# Mutations in a minibinder directed at a winged helix-turn-helix regulator

The target was a winged helix-turn-helix transcriptional regulator from Roseobacteraceae, or possibly one domain of it.

Target sequence: MSTDQTIARSFNALAHPRRVRLFRLLIETPERGTSVTALQIATGFEKAALLHHLTVMERAGLITRRRRGSSVAQAITPGPLAAAMAEVTSLTRSATPAVRAV

The site lay mostly on the target's helices, spanning Gln5 to Arg19 and Ala48 to Arg59, with loop residues such as His16 and Glu46 alongside. The binder was a 66-residue minibinder that initially had no reliably predicted position on the target.

Starting sequence: MTESERYKAEAHRILSRKEELFRRLKKATSEEDKAAINEEIFWLSLDADFLWEKFYEARKREKEQQ

Every structure and binding outcome described here was computed, not measured. Each mutant was built on the running best and compared with it, and all mutations refer to the binder.

## p.Glu39Lys

For p.Glu39Lys, the predicted direction of binding was downward. The mutation reversed a charge on the binder's second helix, but neither version could be placed confidently on the target, so no contact explained the decline. The starting design remained the running best.

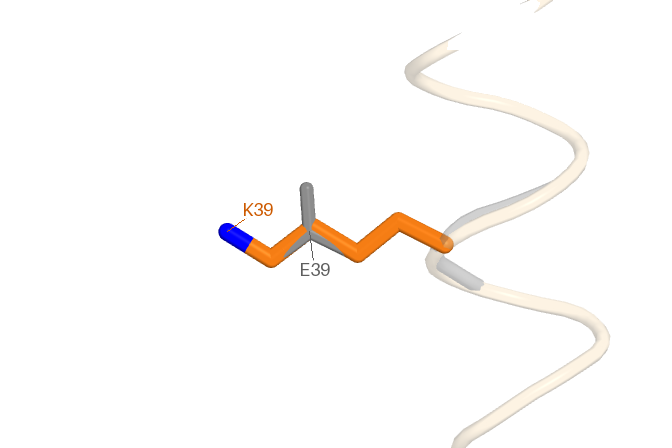
Position 39 in p.Glu39Lys, with the old binder laid onto the new pose and no target residue near enough to draw; close-ups show old side chains in gray, new ones in orange and target residues in blue. Dashes in these pictures mark polar contacts in a single prediction; only those that persist from model to model count as bonds in the text.

## p.Ala35Gly/p.Phe42Leu/p.Asp49Ile/p.Tyr56Phe

Against the running best, p.Ala35Gly/p.Phe42Leu/p.Asp49Ile/p.Tyr56Phe likely lost on binding. These mutations removed a methyl group, an aromatic ring, a negative charge and a hydroxyl from the second helix. The binding mode stayed unresolved, leaving the cause unknown, and the set was discarded.

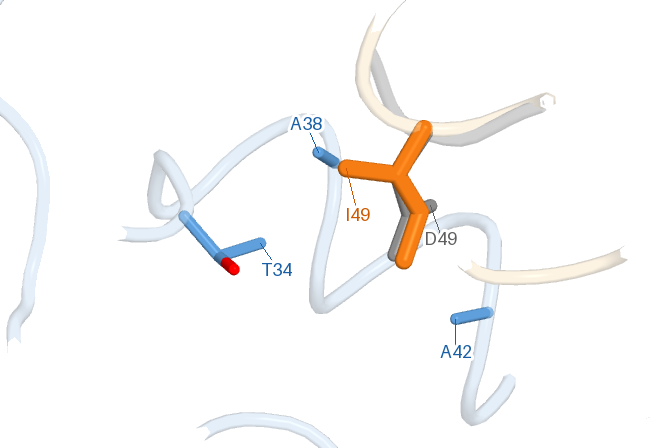
The p.Asp49Ile mutation with target Thr34, Ala38 and Ala42, the old binder laid onto the new pose.

## p.Phe42Lys

With p.Phe42Lys, the modelled complex seemed more loosely bound. A flexible, positively charged side chain replaced a hydrophobic ring on the second helix. Again there was no dependable pose from which to read a reason, and the mutation was dropped.

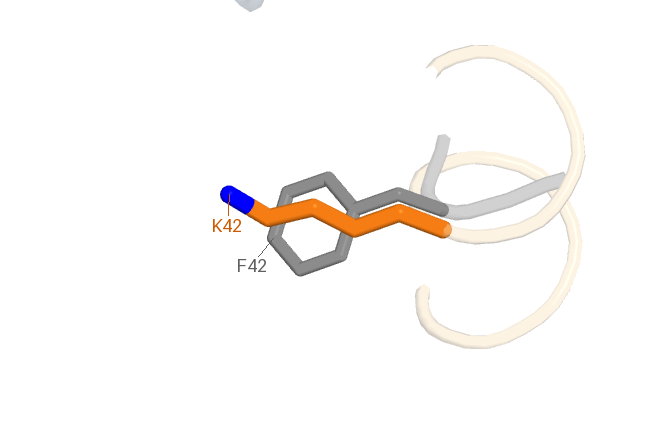
The p.Phe42Lys mutation, with the old binder laid onto the new pose and no target residue near enough to draw.

## p.Asp33Glu/p.Leu51Val/p.Trp52Phe/p.Lys60Glu

For p.Asp33Glu/p.Leu51Val/p.Trp52Phe/p.Lys60Glu, predicted binding moved sharply upward, and a well-defined complex emerged. Of these second-helix positions, only Phe52 touched the target consistently, resting against its Ala48, Ala49 and His52. Alanines leave a shallow nonpolar surface that may accommodate a phenyl ring more readily than a bulkier indole. That made Phe52 a plausible contributor, although its effect could not be separated from those of Glu33, Val51 and Glu60. This mutant became the running best.

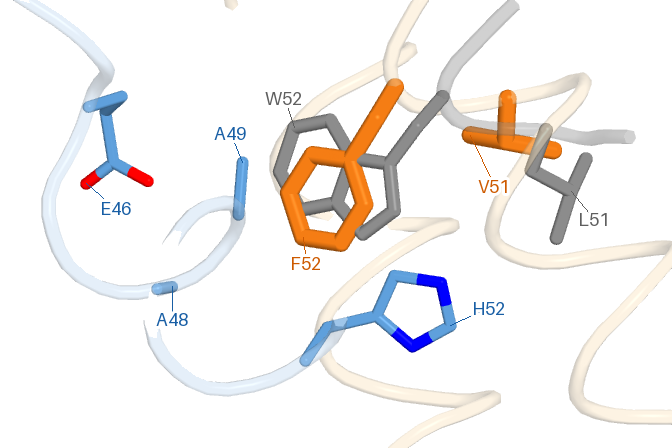
The p.Trp52Phe and p.Leu51Val mutations with target Glu46, Ala48, Ala49 and His52.

## p.Trp43Phe

Against the running best, p.Trp43Phe likely won on binding. Neither ring at this second-helix position made a persistent contact with the target, so the contacts did not account for the gain. The mutation was carried forward.

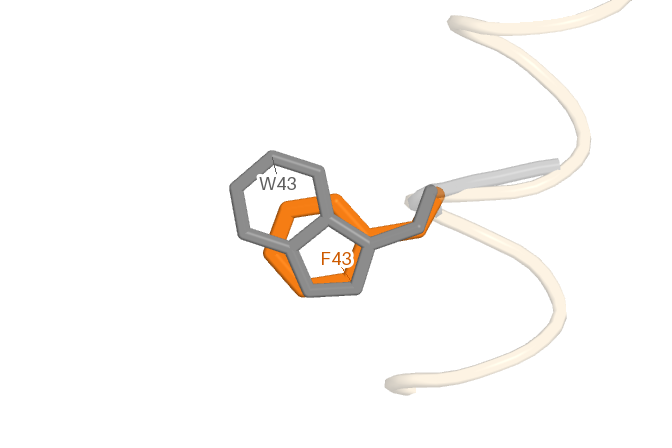
The p.Trp43Phe mutation, with no target residue near enough to draw.

## p.Leu46Lys

With p.Leu46Lys, the modelled complex seemed more tightly bound. On the binder's second helix, Leu46 had only grazed target Asn12, whereas Lys46 formed a hydrogen bond with it. Lysine can donate to an asparagine's carbonyl oxygen and leucine cannot, which probably made it the better match for this polar spot. The mutation joined the running best.

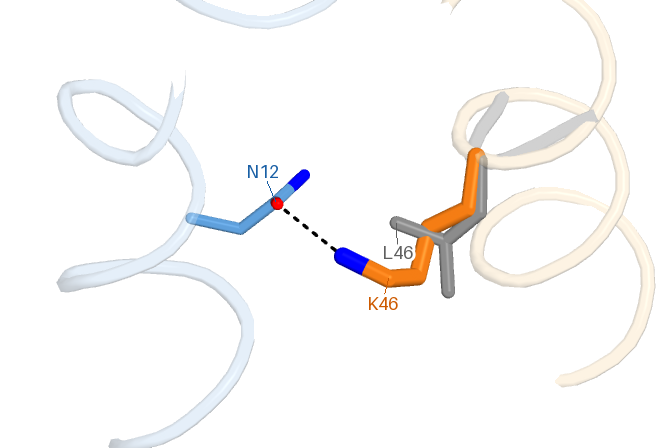
The p.Leu46Lys mutation with target Asn12.

## p.Lys8Trp/p.Phe22Arg/p.Glu53Phe/p.Tyr56Trp

For p.Lys8Trp/p.Phe22Arg/p.Glu53Phe/p.Tyr56Trp, predicted binding moved steeply downward, and the binder no longer had a reliable placement. On its first helix, Lys8 had formed a salt bridge with target Glu46, and Phe22 had lain against target Thr55 and Arg59. On its second, Glu53 had engaged target His16 and Arg18, while Tyr56 had sat against target Arg18, Glu46 and Ala49. The mutant thus gave up complementary charges and may have set an arginine against an arginine, but no single mutation could be blamed. The set was discarded.

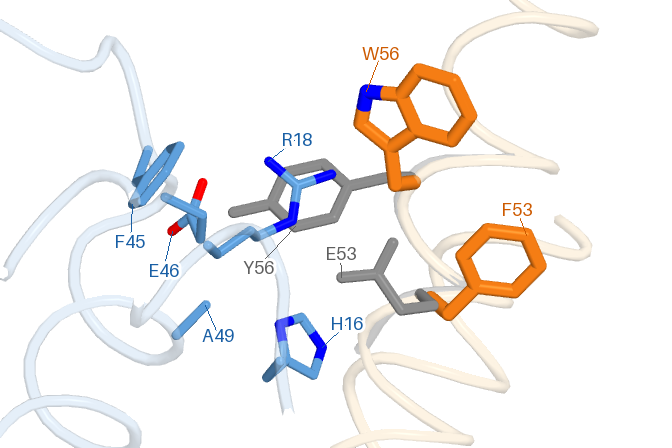
The p.Tyr56Trp and p.Glu53Phe mutations with target His16, Arg18, Phe45, Glu46 and Ala49, the mutant laid onto the earlier pose.

## p.Tyr56Leu

Against the running best, p.Tyr56Leu likely lost on binding. Binder Tyr56 had packed against target Arg18, Glu46 and Ala49 and hydrogen-bonded to the backbone of that glutamate. Leu56 merely brushed target Arg18, and the salt bridge from binder Arg59 to target Glu46 also disappeared. Leucine, shorter and without a polar group, apparently could not hold this target loop as tyrosine had. Tyr56 was retained.

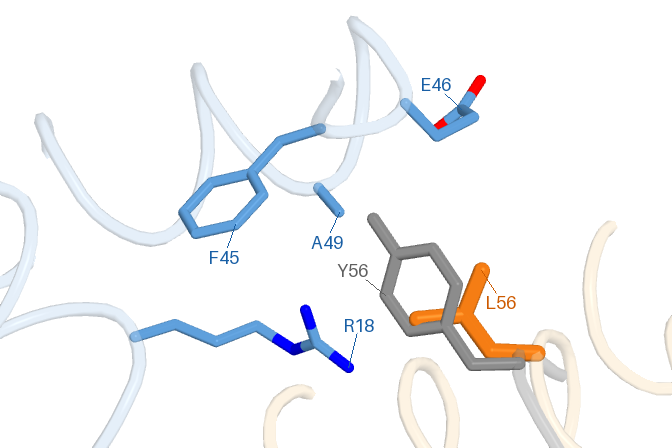
The p.Tyr56Leu mutation with target Arg18, Phe45, Glu46 and Ala49.

## p.Leu15Lys/p.Phe43Glu/p.Asp49Lys/p.Phe52Trp

With p.Leu15Lys/p.Phe43Glu/p.Asp49Lys/p.Phe52Trp, the modelled complex seemed far more loosely bound, and its geometry became uncertain. Binder Leu15, on the first helix, and Phe52 had both packed against target His52, while Phe43 had made no lasting contact. Binder Asp49 had touched target His16, formed a salt bridge with target Arg19 and hydrogen-bonded to target His52. A lysine there might be repelled by the arginine, though the accompanying mutations, including the return to tryptophan, could also have contributed. None was kept.

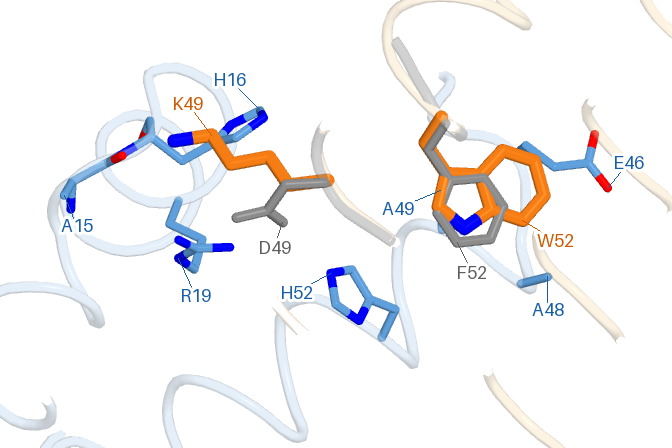
The p.Asp49Lys and p.Phe52Trp mutations with target Ala15, His16, Arg19, Glu46, Ala48, Ala49 and His52, the mutant laid onto the earlier pose.

## p.Asp49Leu

For p.Asp49Leu, the predicted direction of binding was strongly downward. This mutation alone left the binder without a credible pose. Leucine resembles aspartate in its branching but can neither pair with target Arg19 nor accept a hydrogen bond from target His52. The carboxylate therefore appeared to be what this position needed, and Asp49 stayed.

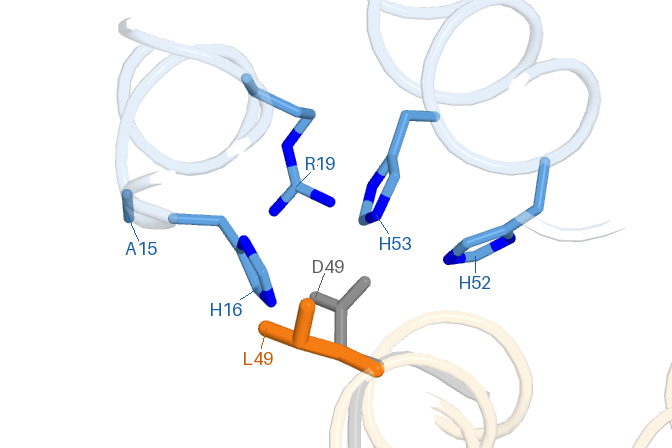
The p.Asp49Leu mutation with target Ala15, His16, Arg19, His52 and His53, the mutant laid onto the earlier pose.

## p.Glu53Ala

Against the running best, p.Glu53Ala likely lost on binding by a wide margin. Binder Glu53 had lain along target His16 and Arg18, hydrogen-bonding to the former and forming a salt bridge with the latter. Alanine offered neither the reach nor the charge, which probably explained why no firm pose remained. The mutation was rejected.

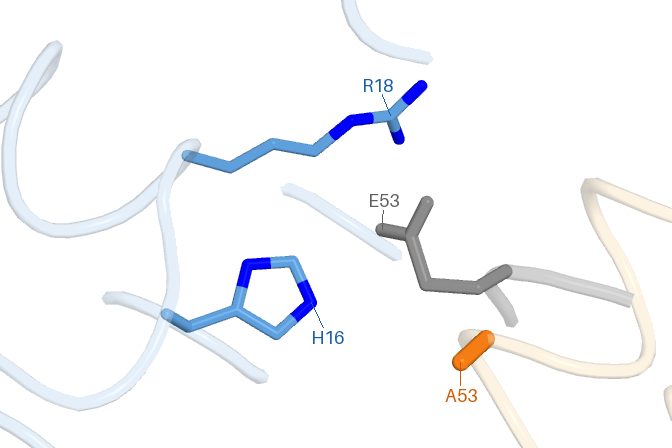
The p.Glu53Ala mutation with target His16 and Arg18.

## p.Leu15Ile/p.Ile41Val/p.Ala48Leu/p.Phe52His

With p.Leu15Ile/p.Ile41Val/p.Ala48Leu/p.Phe52His, the modelled complex seemed much more loosely bound and could not be confidently resolved. Binder Leu15, Ala48 and Phe52 had clustered around target His52, and binder Ile41 had leaned on target Arg59. Altered branching at 15, a shorter side chain at 41, extra bulk at 48 or a more polar ring at 52 could each have spoiled a close fit. The set was not carried forward.

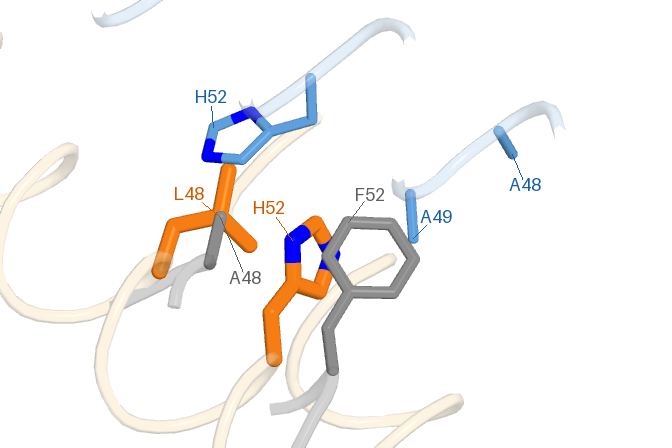
The p.Phe52His and p.Ala48Leu mutations with target Ala48, Ala49 and His52.

## p.His12Phe/p.Leu25Tyr/p.Ala48Arg/p.Asp49His

For p.His12Phe/p.Leu25Tyr/p.Ala48Arg/p.Asp49His, predicted binding fell markedly, and no trustworthy pose was found. His12 and Leu25, on the binder's first helix, had only skimmed target Ala48 and Arg59, respectively. Removing the binder's Asp49 carboxylate might have sufficed, given the result with leucine, although an arginine at binder position 48 may also have crowded target His52. The running best was unchanged.

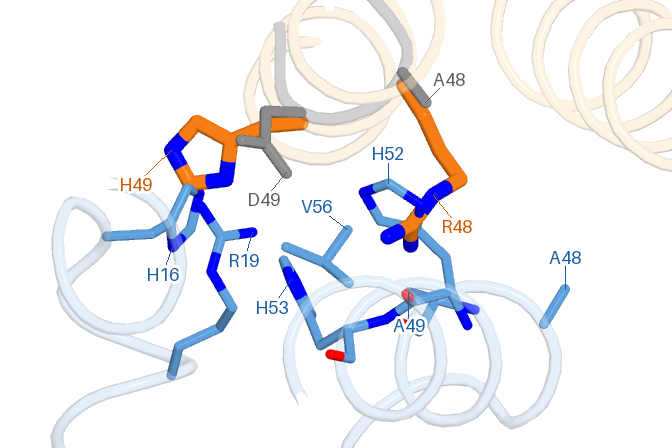
The p.Asp49His and p.Ala48Arg mutations with target His16, Arg19, Ala48, Ala49, His52, His53 and Val56, the mutant laid onto the earlier pose.

## p.Glu53Ile

Against the running best, p.Glu53Ile likely lost heavily on binding. A pose persisted, but Ile53 made only glancing contact with target His16, with no hydrogen bond to it and no salt bridge to target Arg18. Binder Arg59 also lost its pairing with target Glu46. Taken with the alanine mutant, this suggested that nonpolar bulk could not substitute for the acidic group. Glu53 was retained.

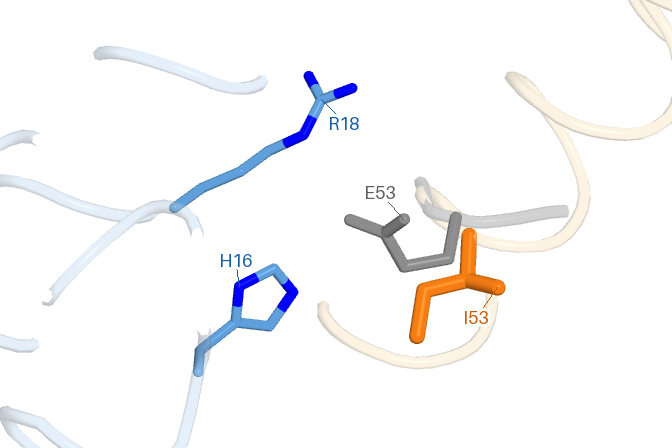
The p.Glu53Ile mutation with target His16 and Arg18.

## p.Lys18Gln/p.Phe22His/p.Glu39Lys/p.Phe42Tyr

With p.Lys18Gln/p.Phe22His/p.Glu39Lys/p.Phe42Tyr, the modelled complex seemed far more loosely bound. Binder Phe42 had packed against target Ala8, Arg9 and Asn12, whereas Tyr42 only just reached the asparagine. Binder His22 kept the contact with target Arg59 but not that with target Thr55. Faint contacts also vanished between binder position 18, on the first helix, and target Val56, and between binder position 39 and target Gln5. Poorer packing by the more polar rings was a plausible cause, though neither was isolated. The set was discarded.

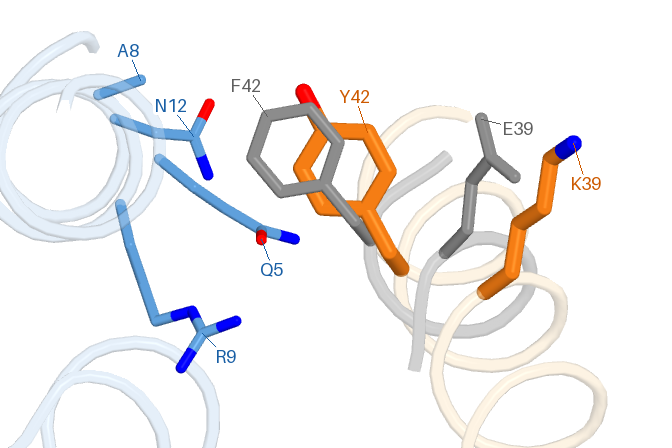
The p.Phe42Tyr and p.Glu39Lys mutations with target Gln5, Ala8, Arg9 and Asn12.

## p.Phe42Lys/p.Lys46Leu/p.Phe52Trp/p.Lys63Arg

For p.Phe42Lys/p.Lys46Leu/p.Phe52Trp/p.Lys63Arg, predicted binding moved far downward, and the binder's position became indeterminate. The mutant gave up the phenyl rings at 42 and 52 and the hydrogen bond to target Asn12, while Lys63 had made no stable contact. Earlier designs had docked with Leu46, so suspicion fell more on Lys42, which would face target Arg9, and on Trp52. Their effects could not be separated, and none of the mutations was kept.

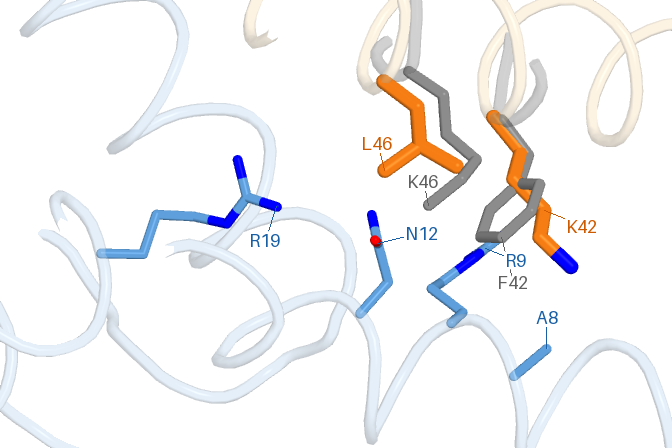
The p.Lys46Leu and p.Phe42Lys mutations with target Ala8, Arg9, Asn12 and Arg19, the mutant laid onto the earlier pose.

## The final design

The best design overall carried p.Asp33Glu/p.Trp43Phe/p.Leu46Lys/p.Leu51Val/p.Trp52Phe/p.Lys60Glu. It was predicted to bind far better than the starting design, through a confidently modelled interface.

Final sequence: MTESERYKAEAHRILSRKEELFRRLKKATSEEEKAAINEEIFFLSKDADFVFEKFYEAREREKEQQ

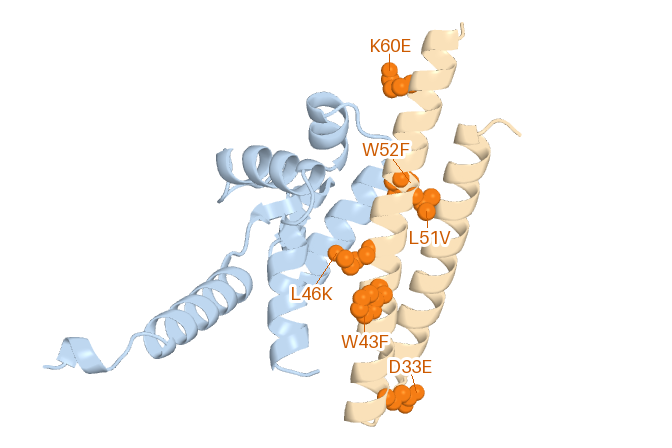
The final complex, with the target in pale blue, the binder in pale orange and side chains that differ from the start as orange spheres.

## What the predictions favored for this target

The predictions most clearly favored acidic side chains on the binder's second helix: Asp49 facing target Arg19 and His52, and Glu53 facing target His16 and Arg18. They also favored Tyr56 against the target's Glu46 loop, a hydrogen-bond donor such as Lys46 beside target Asn12 and, for reasons the contacts did not reveal, phenylalanine over tryptophan at binder position 43.

Other preferences rested on grouped mutations or modelled contacts alone. Binder Phe52, Leu15 and the small Ala48 fitted around target His52, and binder Phe42 covered target Ala8, Arg9 and Asn12. Binder Phe22, Ile41 and the hydrogen-bonding Asn38 met target Arg59. Target Glu46 was held by salt bridges from binder Lys8 and Arg59 and by packing from binder Phe55.

Above all, the predictions argued against nonpolar replacements for the binder's acids at 49 and 53, and against trading its Tyr56 for leucine. More tentatively, they disfavored positive charge opposite the target's arginines, bulk at binder position 48, and larger or more polar rings in place of the binder's interface phenylalanines.